# A nanobody against an ATP synthase delta/epsilon domain

The target is the ATP synthase F1 complex delta/epsilon subunit N-terminal domain-containing protein from the Patescibacteria group.

Target sequence: MELQLTIRSREGVLFTDTVQSLTAKNSSGTFDILPEHENFITLVDESVAVTTSAGQRITIPISNALLKVSRNQVSIYLGIRK

Starting nanobody (VHH), numbered sequentially along the chain: QVQLQESGGGLVQPGGSLRLSCAASGSYFGDFRVGWYRQVPGKERELVATIFALNGTAFADSARGRFTISRGNAKNTVYLQMNNLKPEDTAVYYCWSKSIKRSLKETWGQGTQVTVSS

Modelled complex:
């Protein structure tokens, strides 16, 4: 089981990949998303870290982004302001 | 089609810095996801850093906090600034690009050697 990660802006899809897991930070702290995660929406900041299908750990710096989880789809919306 | 030209590799002492450059020619570079991979003999290529549209970035853990990636606006150039280099960073570094849209054209540079030795 894997997650489908898509990072988007008003201009379209900026990044898409299949990942094993995702770690993010919201106002309540750091949290993890694994396959079969419940539906969830939150603002995230600082960074998103992922473990790729090959097992490599990747960190994506971000600021004030909206993160949505639905089934095994994780969507991150950037650049809502500016 | 995009053609990639790397530069900036070389020999450096531990703790030193290098700046790699990847210049693109041909097509529109701004809509491309561009990155740096590295390869140690006997291992698969691994992602080091990538930059995508709107200056979004992604970094491998091995690069985090030590490397930065940036885009030269008018020059169709992407830079990898590597600081606090360690012997483990010794590898051939490849520039890589792929269209963010449905384009299937993936392009690799020829590679530039980075050697970190005491």

All structures and binding outcomes here are computed predictions, and none has been measured.

## The CDR2 and CDR1 loops

With p.Thr57Pro/p.Ala58Pro in place, predicted binding falls. In the starting binder, CDR2 residue Thr57 only grazes target Thr59, Ile60 and Pro61, while Ala58 rests against target Ile60. The variant cannot be placed reliably on the target. Proline restricts the backbone and has no amide hydrogen to donate, so two in succession may distort this stretch. The starting design remains the incumbent, against which the next variant is judged.

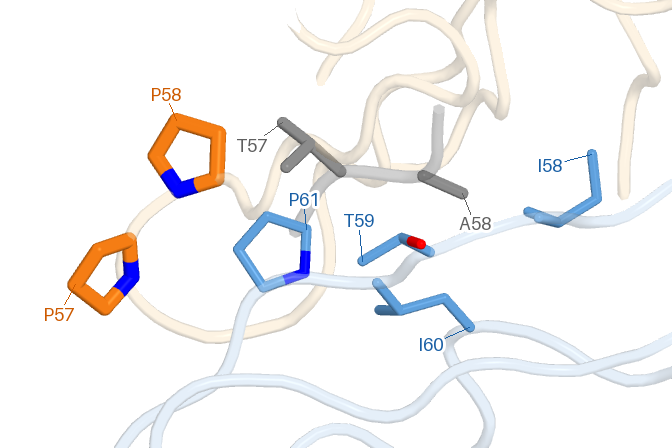
The p.Thr57Pro/p.Ala58Pro variant is laid onto the earlier pose beside target Ile58 to Pro61, with old side chains gray, new ones orange and target residues blue. In every panel, a dashed line is a polar contact in that particular model; a bond that most other predictions lack is treated as absent in the text.

Put simply, p.Tyr28Thr is predicted to make this binder stick to the target more tightly. Neither the aromatic tyrosine nor the smaller threonine keeps a consistent hold on the target from this CDR1 position, so the contacts do not explain the gain. The variant becomes the incumbent, and Thr28 is carried forward.

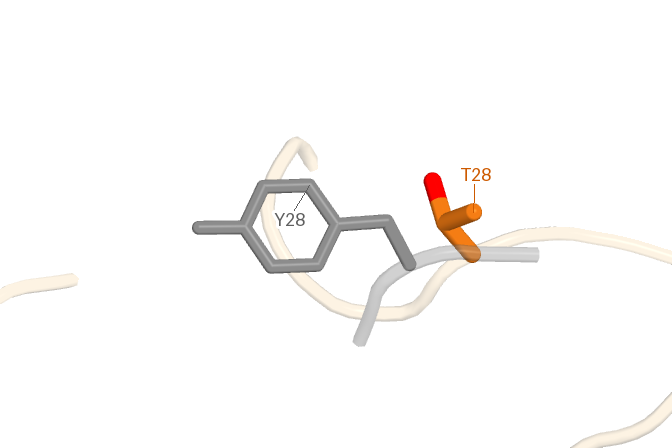
The p.Tyr28Thr swap is shown, with no target residue near enough to draw.

If p.Phe52Met/p.Lys98Arg is engineered into this binder, the target is expected to find it a far looser partner. The ring of binder Phe52 lies against target Leu14 and Phe15, whereas Lys98 in CDR3 has no regular partner. No dependable binding arrangement emerges after the swaps. Flexible methionine may cover this greasy surface less well when nothing else supports it, but the two swaps cannot be separated here. Neither is kept.

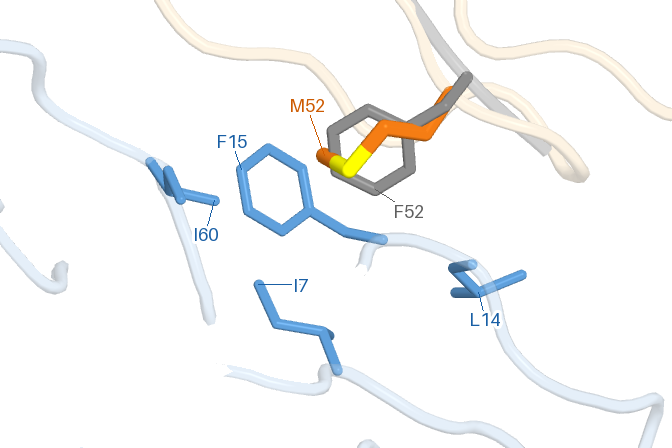
The p.Phe52Met swap is shown near target Ile7, Leu14, Phe15 and Ile60.

Under p.Phe52Met/p.Thr57Pro/p.Lys101Leu, the modelled interface with the target becomes much weaker. Again the binder gives up the ring that meets target Leu14 and Phe15, and it also takes a proline at the lightly touching position 57. Binder Lys101 has no lasting contact to lose at this stage. The position of the variant on the target is uncertain, so no single swap can be blamed. The incumbent stands.

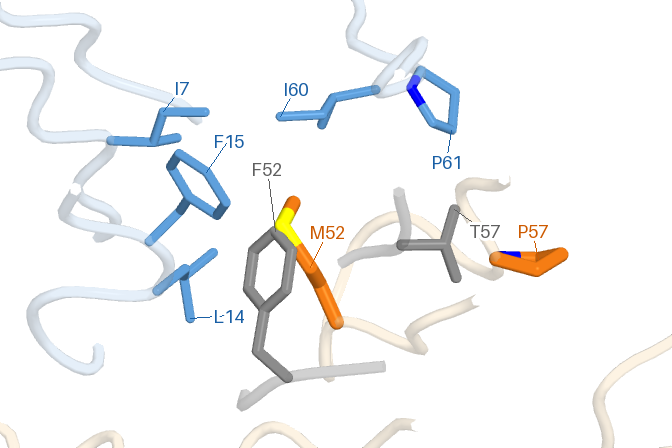
The p.Phe52Met and p.Thr57Pro swaps appear with target Ile7, Leu14, Phe15, Ile60 and Pro61.

## CDR3 and the surface around target Leu14

With p.Ile100Val/p.Ser103Pro in place, predicted binding rises sharply. Binder Ile100 only skims target Val13 and Leu14. Valine, one carbon smaller, settles against target Leu14 and makes a backbone hydrogen bond to target Thr16. Binder Lys98 also gains a salt bridge with target Asp17.

Position 103 stays clear of the target as either serine or proline. A plausible reading is that proline steadies CDR3 while valine lets it sit closer, though neither swap is tested alone. Both pass into the new incumbent.

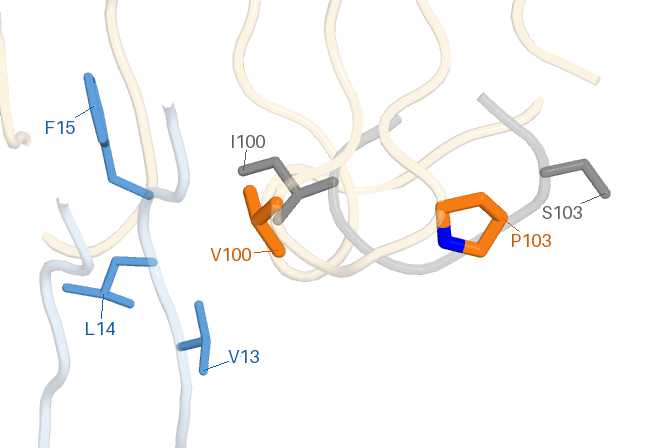
The p.Ile100Val and p.Ser103Pro swaps are shown with target Val13, Leu14 and Phe15.

Put simply, p.Ala53Leu is predicted to make this binder stick much less tightly. Alanine in CDR2 just brushes target Leu14, and leucine presses against it. New contacts also join binder Phe52 to target Ile60, binder Leu54 to target Glu11, and binder Val100 to target Val13. These additions do not account for the loss, although the extra bulk may shift the loops into a poorer fit. More contact need not mean a better design, and Ala53 stays.

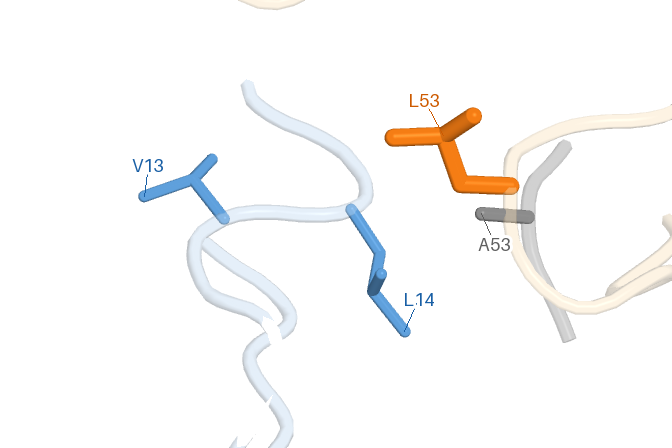
The p.Ala53Leu swap is shown beside target Val13 and Leu14.

If p.Leu54Met is engineered into this binder, the target is expected to find it an essentially unchanged partner. Binder Leu54 leans on target Leu14, and methionine preserves that contact while also reaching target Ser9. Both side chains are hydrophobic and similar in size, which may be all this spot requires. The incumbent keeps Leu54.

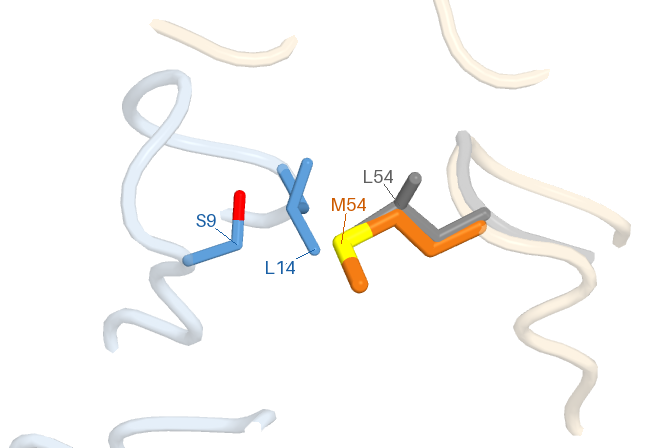
The p.Leu54Met swap is shown with target Ser9 and Leu14.

## CDR2 positions 52 to 58, with CDR3

Under p.Thr57Pro, the modelled interface becomes far weaker. Here the proline is tested alone, and the binder no longer has a well-defined place on the target. Threonine makes only glancing contact with target Thr59, Ile60 and Pro61, so lost side-chain packing is an unlikely cause. More probably, proline disfavors the backbone shape needed near binder Phe59, which hydrogen-bonds to the main chain of target Thr59. Thr57 is retained.

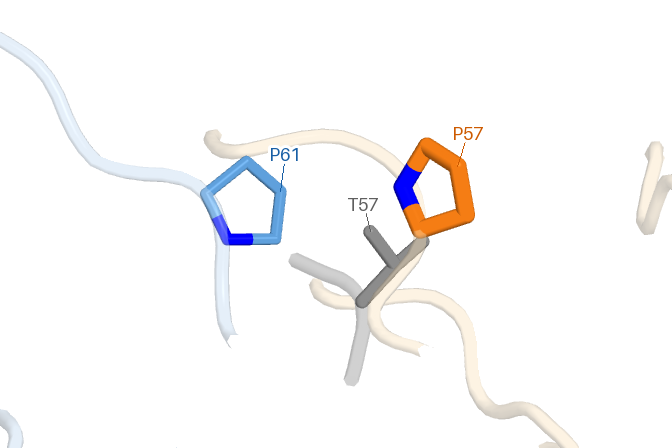
The p.Thr57Pro swap is shown next to target Pro61.

With p.Gly56Leu/p.Thr57Pro/p.Lys101Leu in place, predicted binding falls steeply. Binder Gly56 offers the target nothing, whereas leucine reaches a hydrophobic patch of target Ile7, Leu14 and Ile60. Pro57 touches as lightly as threonine does, and Leu101 gives up the contact that Lys101 now has with target Val13.

Elsewhere, binder Leu54 and Ala58 meet target Glu11 and Ile58, respectively, but binder Arg33 leaves target Phe15, binder Phe52 leaves target Leu14, and binder Asp61 stops resting on target Arg57. Since Pro57 is costly alone, it could mask a useful swap beside it. All three are dropped.

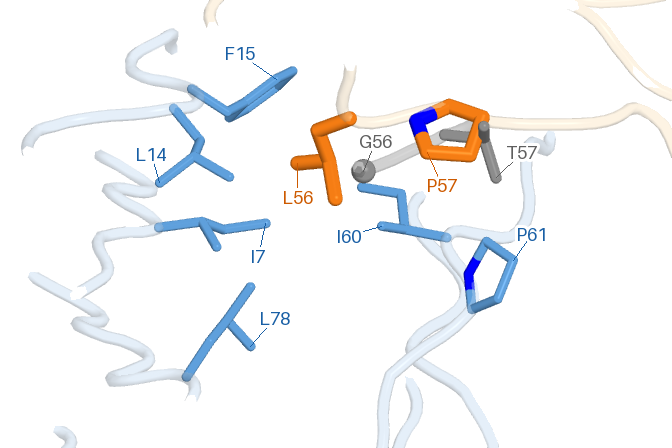
The p.Gly56Leu and p.Thr57Pro swaps appear with target Ile7, Leu14, Phe15, Ile60, Pro61 and Leu78.

Put simply, p.Thr57Phe/p.Ala58Leu is predicted to make this binder hold the target far less tightly. In the incumbent, both small residues sit at the edge of contact with the target stretch from Ile58 to Pro61. With the larger pair, the prediction settles on no trustworthy arrangement. Bulk here may obstruct the close approach of the two backbones, even though the nearby target side chains are largely hydrophobic. The incumbent is unchanged.

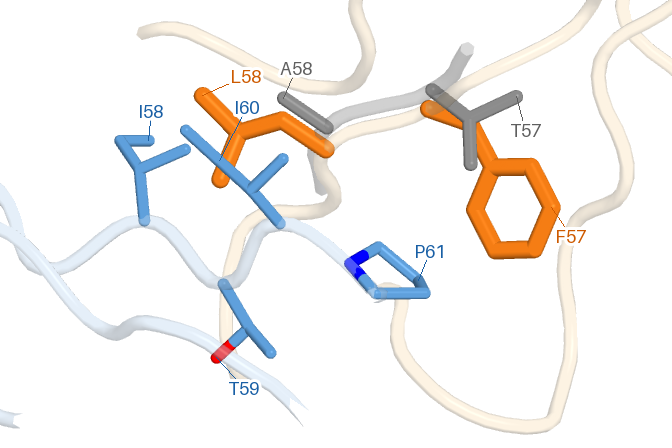
The p.Thr57Phe/p.Ala58Leu variant is laid onto the earlier pose beside target Ile58, Thr59, Ile60 and Pro61.

If p.Thr57Pro/p.Lys98Arg is engineered into this binder, the target is expected to find it a much looser partner. Arginine keeps the positive charge with which binder Lys98 pairs with target Asp17, but the complex is too uncertain to show whether that bridge survives. Replacing the lightly touching Thr57 with proline is enough to cause a large predicted loss, so this variant says little about arginine. Neither swap is adopted.

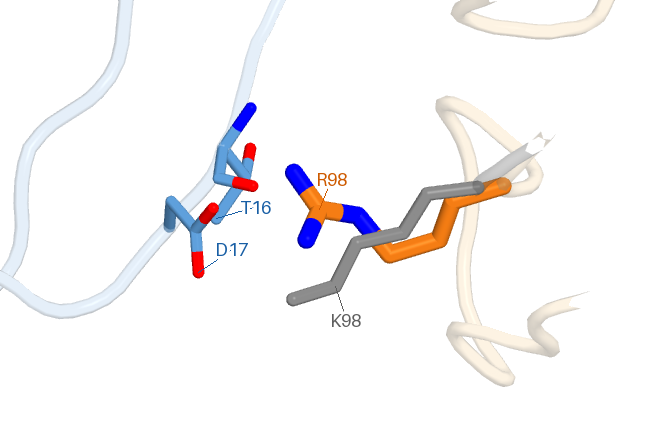
The p.Lys98Arg swap is shown near target Thr16 and Asp17, with the variant laid onto the earlier pose.

Under p.Phe52Met/p.Gly56Leu/p.Lys98Arg, the modelled interface becomes stronger. Binder Met52 keeps the contact with target Phe15 but lets go of target Leu14. Leu56, replacing a glycine that made no contact, nestles among target Ile7, Leu14, Ile60 and Leu78. Arg98 maintains the salt bridge to target Asp17, and binder Leu104 now lies against that aspartate too.

Recall that Met52 and Arg98 fare badly together in an earlier background lacking Leu56. The leucine may compensate for the lost ring by burying more hydrophobic surface, but CDR3 has also changed since then, so the credit belongs to the combination. All three swaps enter the new incumbent.

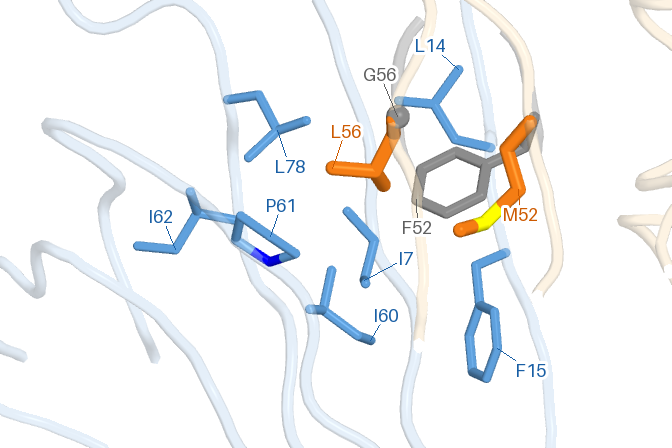
The p.Phe52Met and p.Gly56Leu swaps appear with target Ile7, Leu14, Phe15, Ile60, Pro61, Ile62 and Leu78.

## The target strands around Thr16 and Thr59

With p.Arg33Val/p.Ala53Leu in place, predicted binding falls. In the incumbent, CDR1 residue Arg33 lies against target Phe15 and forms a salt bridge with target Asp17. Uncharged valine keeps only the Phe15 contact. Leu53 turns a faint touch on target Leu14 into packing and a main-chain hydrogen bond, and other CDR2 residues gain contacts with target Glu11 and Ile60. However, binder Val100 loses target Leu14 and its hydrogen bonds to target Thr16. CDR2 seems to gain at the expense of CDR3, and the incumbent stays.

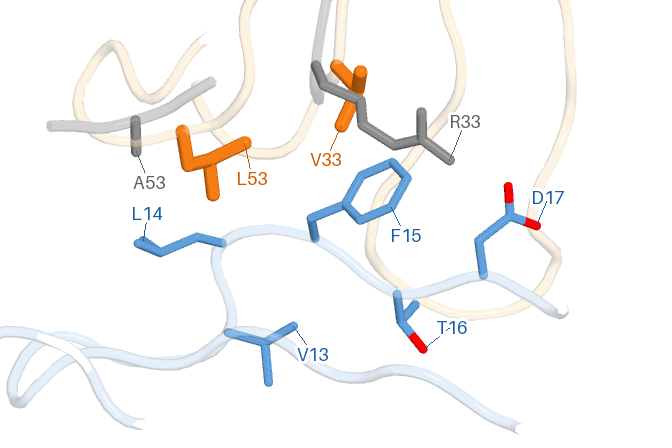
The p.Arg33Val and p.Ala53Leu swaps are shown along target Val13 to Asp17.

Put simply, p.Ala58Val/p.Arg98Lys is predicted to make this binder stick far less tightly. Lysine still bridges to target Asp17, and Val58 presses on target Ile58 and Ile60, which alanine only grazes. Binder Leu56 loses target Ile7 and Leu78 and meets target Pro61 instead. Binder Met52 gains target Leu14, while binder Val100 gains target Val13 but loses its main-chain pairing with target Thr16. The branched valine may lever Leu56 out of its patch, though the lysine could also contribute. Ala58 and Arg98 remain.

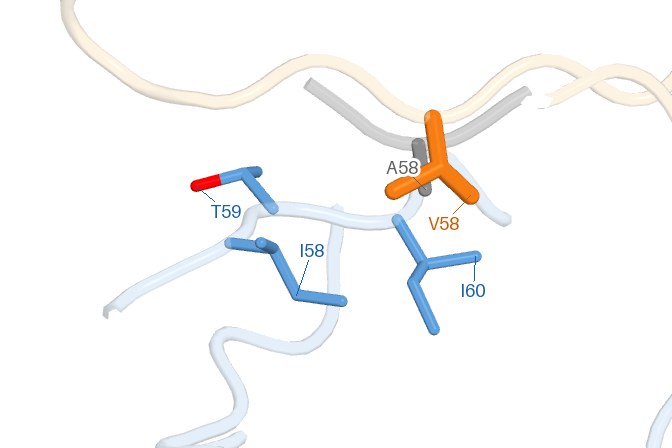
The p.Ala58Val swap is shown against target Ile58, Thr59 and Ile60.

If p.Thr57Met/p.Phe59Leu/p.Leu104Asn is engineered into this binder, the target is expected to find it a looser partner. Met57 stays as peripheral as threonine, and Leu59 preserves the main-chain bond to target Thr59 while adding contact with target Pro61. In CDR3, polar Asn104 abandons the contacts that leucine makes with target Thr16 and Asp17. Binder Val100 gains target Val13 but loses its bonds to target Thr16, and binder Lys101 leaves target Val13. The losses cluster in CDR3, suggesting that Leu104 helps seat this loop. The variant is set aside.

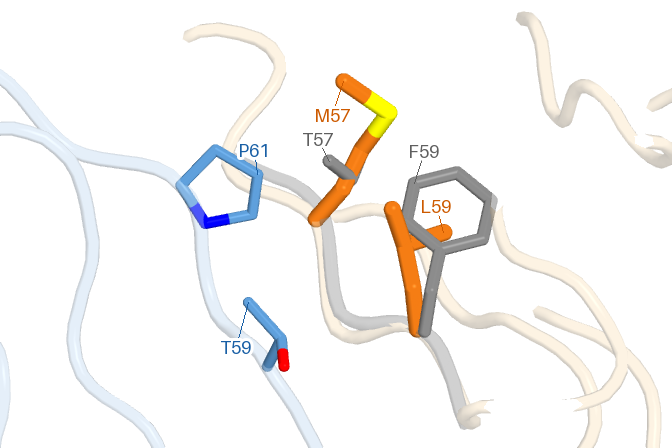
The p.Thr57Met and p.Phe59Leu swaps are shown with target Thr59 and Pro61.

Under p.Arg33Val/p.Ala53Leu/p.Leu104Arg, the modelled interface becomes weaker. Val33 again keeps target Phe15 without the bridge to target Asp17, and Leu53 bears on target Leu14. Arg104 might seem a good match for the aspartate, yet it engages nothing consistently, forfeiting leucine's contacts with target Thr16 and Asp17. Binder Arg98 gains a hydrogen bond to the target Thr16 backbone, and CDR2 again picks up target Glu11 and Ile60. These apparently cannot offset binder Val100 coming away from target Leu14 and Thr16. The incumbent holds.

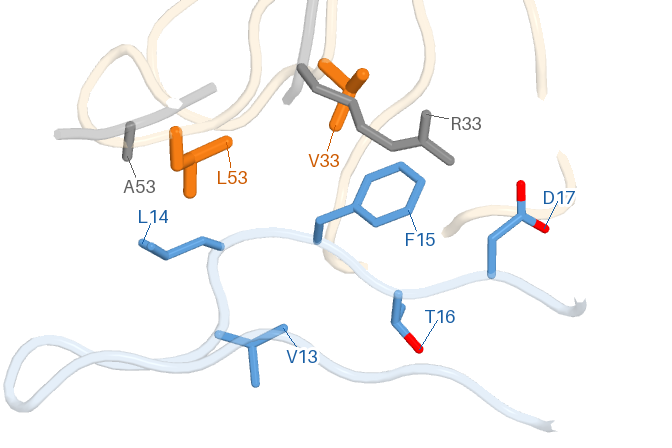
The p.Arg33Val and p.Ala53Leu swaps are drawn with target Val13, Leu14, Phe15, Thr16 and Asp17.

With p.Ala58Tyr/p.Val100Phe in place, predicted binding drops markedly. Aromatic rings replace binder Ala58, which skirts target Ile58 to Ile60, and binder Val100, which rests on target Leu14 and hydrogen-bonds to target Thr16. No reliable complex is predicted. Both positions lie at or beside backbone pairings, where a ring may simply not fit, but either swap could be responsible. Neither is carried forward.

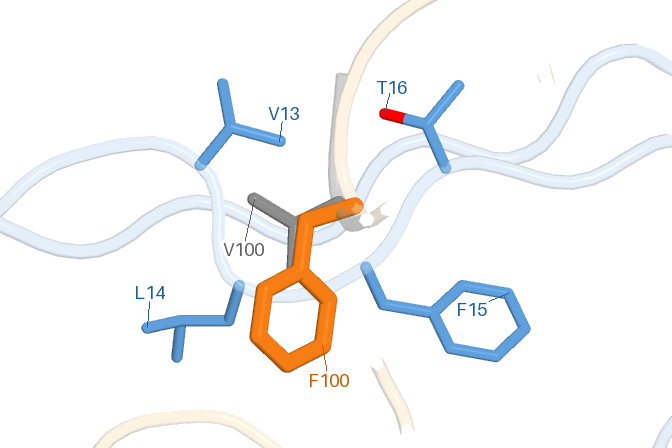
The p.Val100Phe swap is shown near target Val13, Leu14, Phe15 and Thr16.

Put simply, p.Ala53Ser/p.Lys101Arg/p.Arg102Val is predicted to make this binder stick much less tightly. Ser53 brushes target Leu14 just as alanine does. Arg101 loses lysine's contact with target Val13, and Val102 cannot supply arginine's side-chain hydrogen bond to target Gln4.

Binder Phe59 and Asp61 gain contacts with target Pro61 and Arg57, respectively. Meanwhile, binder Leu56 loses target Leu78, binder Arg98 loses its bridge to target Asp17, and binder Val100 loses its main-chain pairing with target Thr16. A loosened CDR3 is the likeliest reading, and the incumbent is retained.

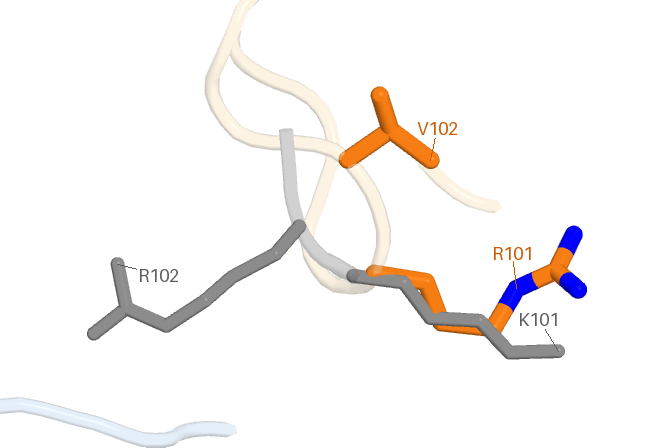
The p.Lys101Arg and p.Arg102Val swaps are shown with the old binder laid onto the new pose and no target residue near enough to draw.

## The interface as a whole

The best design overall carries p.Tyr28Thr/p.Phe52Met/p.Gly56Leu/p.Lys98Arg/p.Ile100Val/p.Ser103Pro. It is predicted to bind far better than the starting nanobody, and its interface is modelled with confidence.

Final sequence: QVQLQESGGGLVQPGGSLRLSCAASGSTFGDFRVGWYRQVPGKERELVATIMALNLTAFADSARGRFTISRGNAKNTVYLQMNNLKPEDTAVYYCWSRSVKRPLKETWGQGTQVTVSS

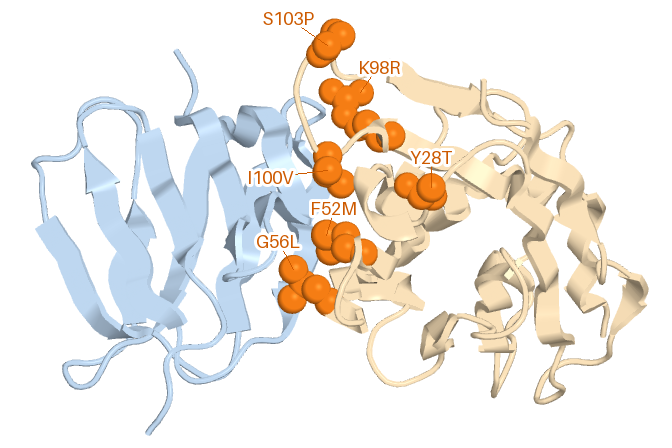
The whole final complex shows the target in pale blue, the binder in pale orange, and side chains that differ from the start as orange spheres.

The predictions favor a binder that covers the target's hydrophobic patch while pairing with the backbone on either side. In CDR2, leucine at 56, accompanied by methionine at 52, covers target Ile7, Leu14, Phe15, Ile60 and Leu78. The main chain of binder residue 59 bonds to target Thr59, with framework Leu47, Asp61 and Arg64 supporting the same target strand.

In CDR3, they favor a compact valine at 100, bonded to target Thr16, together with proline at 103 and hydrophobic leucine at 104. Binder Lys101 and Arg102 reach target Val13 and Gln4, respectively, and positive side chains at binder 33 and 98 complement target Asp17. Threonine is preferred to tyrosine at binder 28, for reasons the contacts do not reveal.

The clearest things to avoid are proline at binder 57 and leucine at 53, each unfavorable alone. Larger residues at 58, a ring at 100 and polar residues at 104 also fare poorly, though only in combinations. Above all, the predictions favor preserving the Leu56 packing and the CDR3 backbone bonds over adding contacts that disturb them.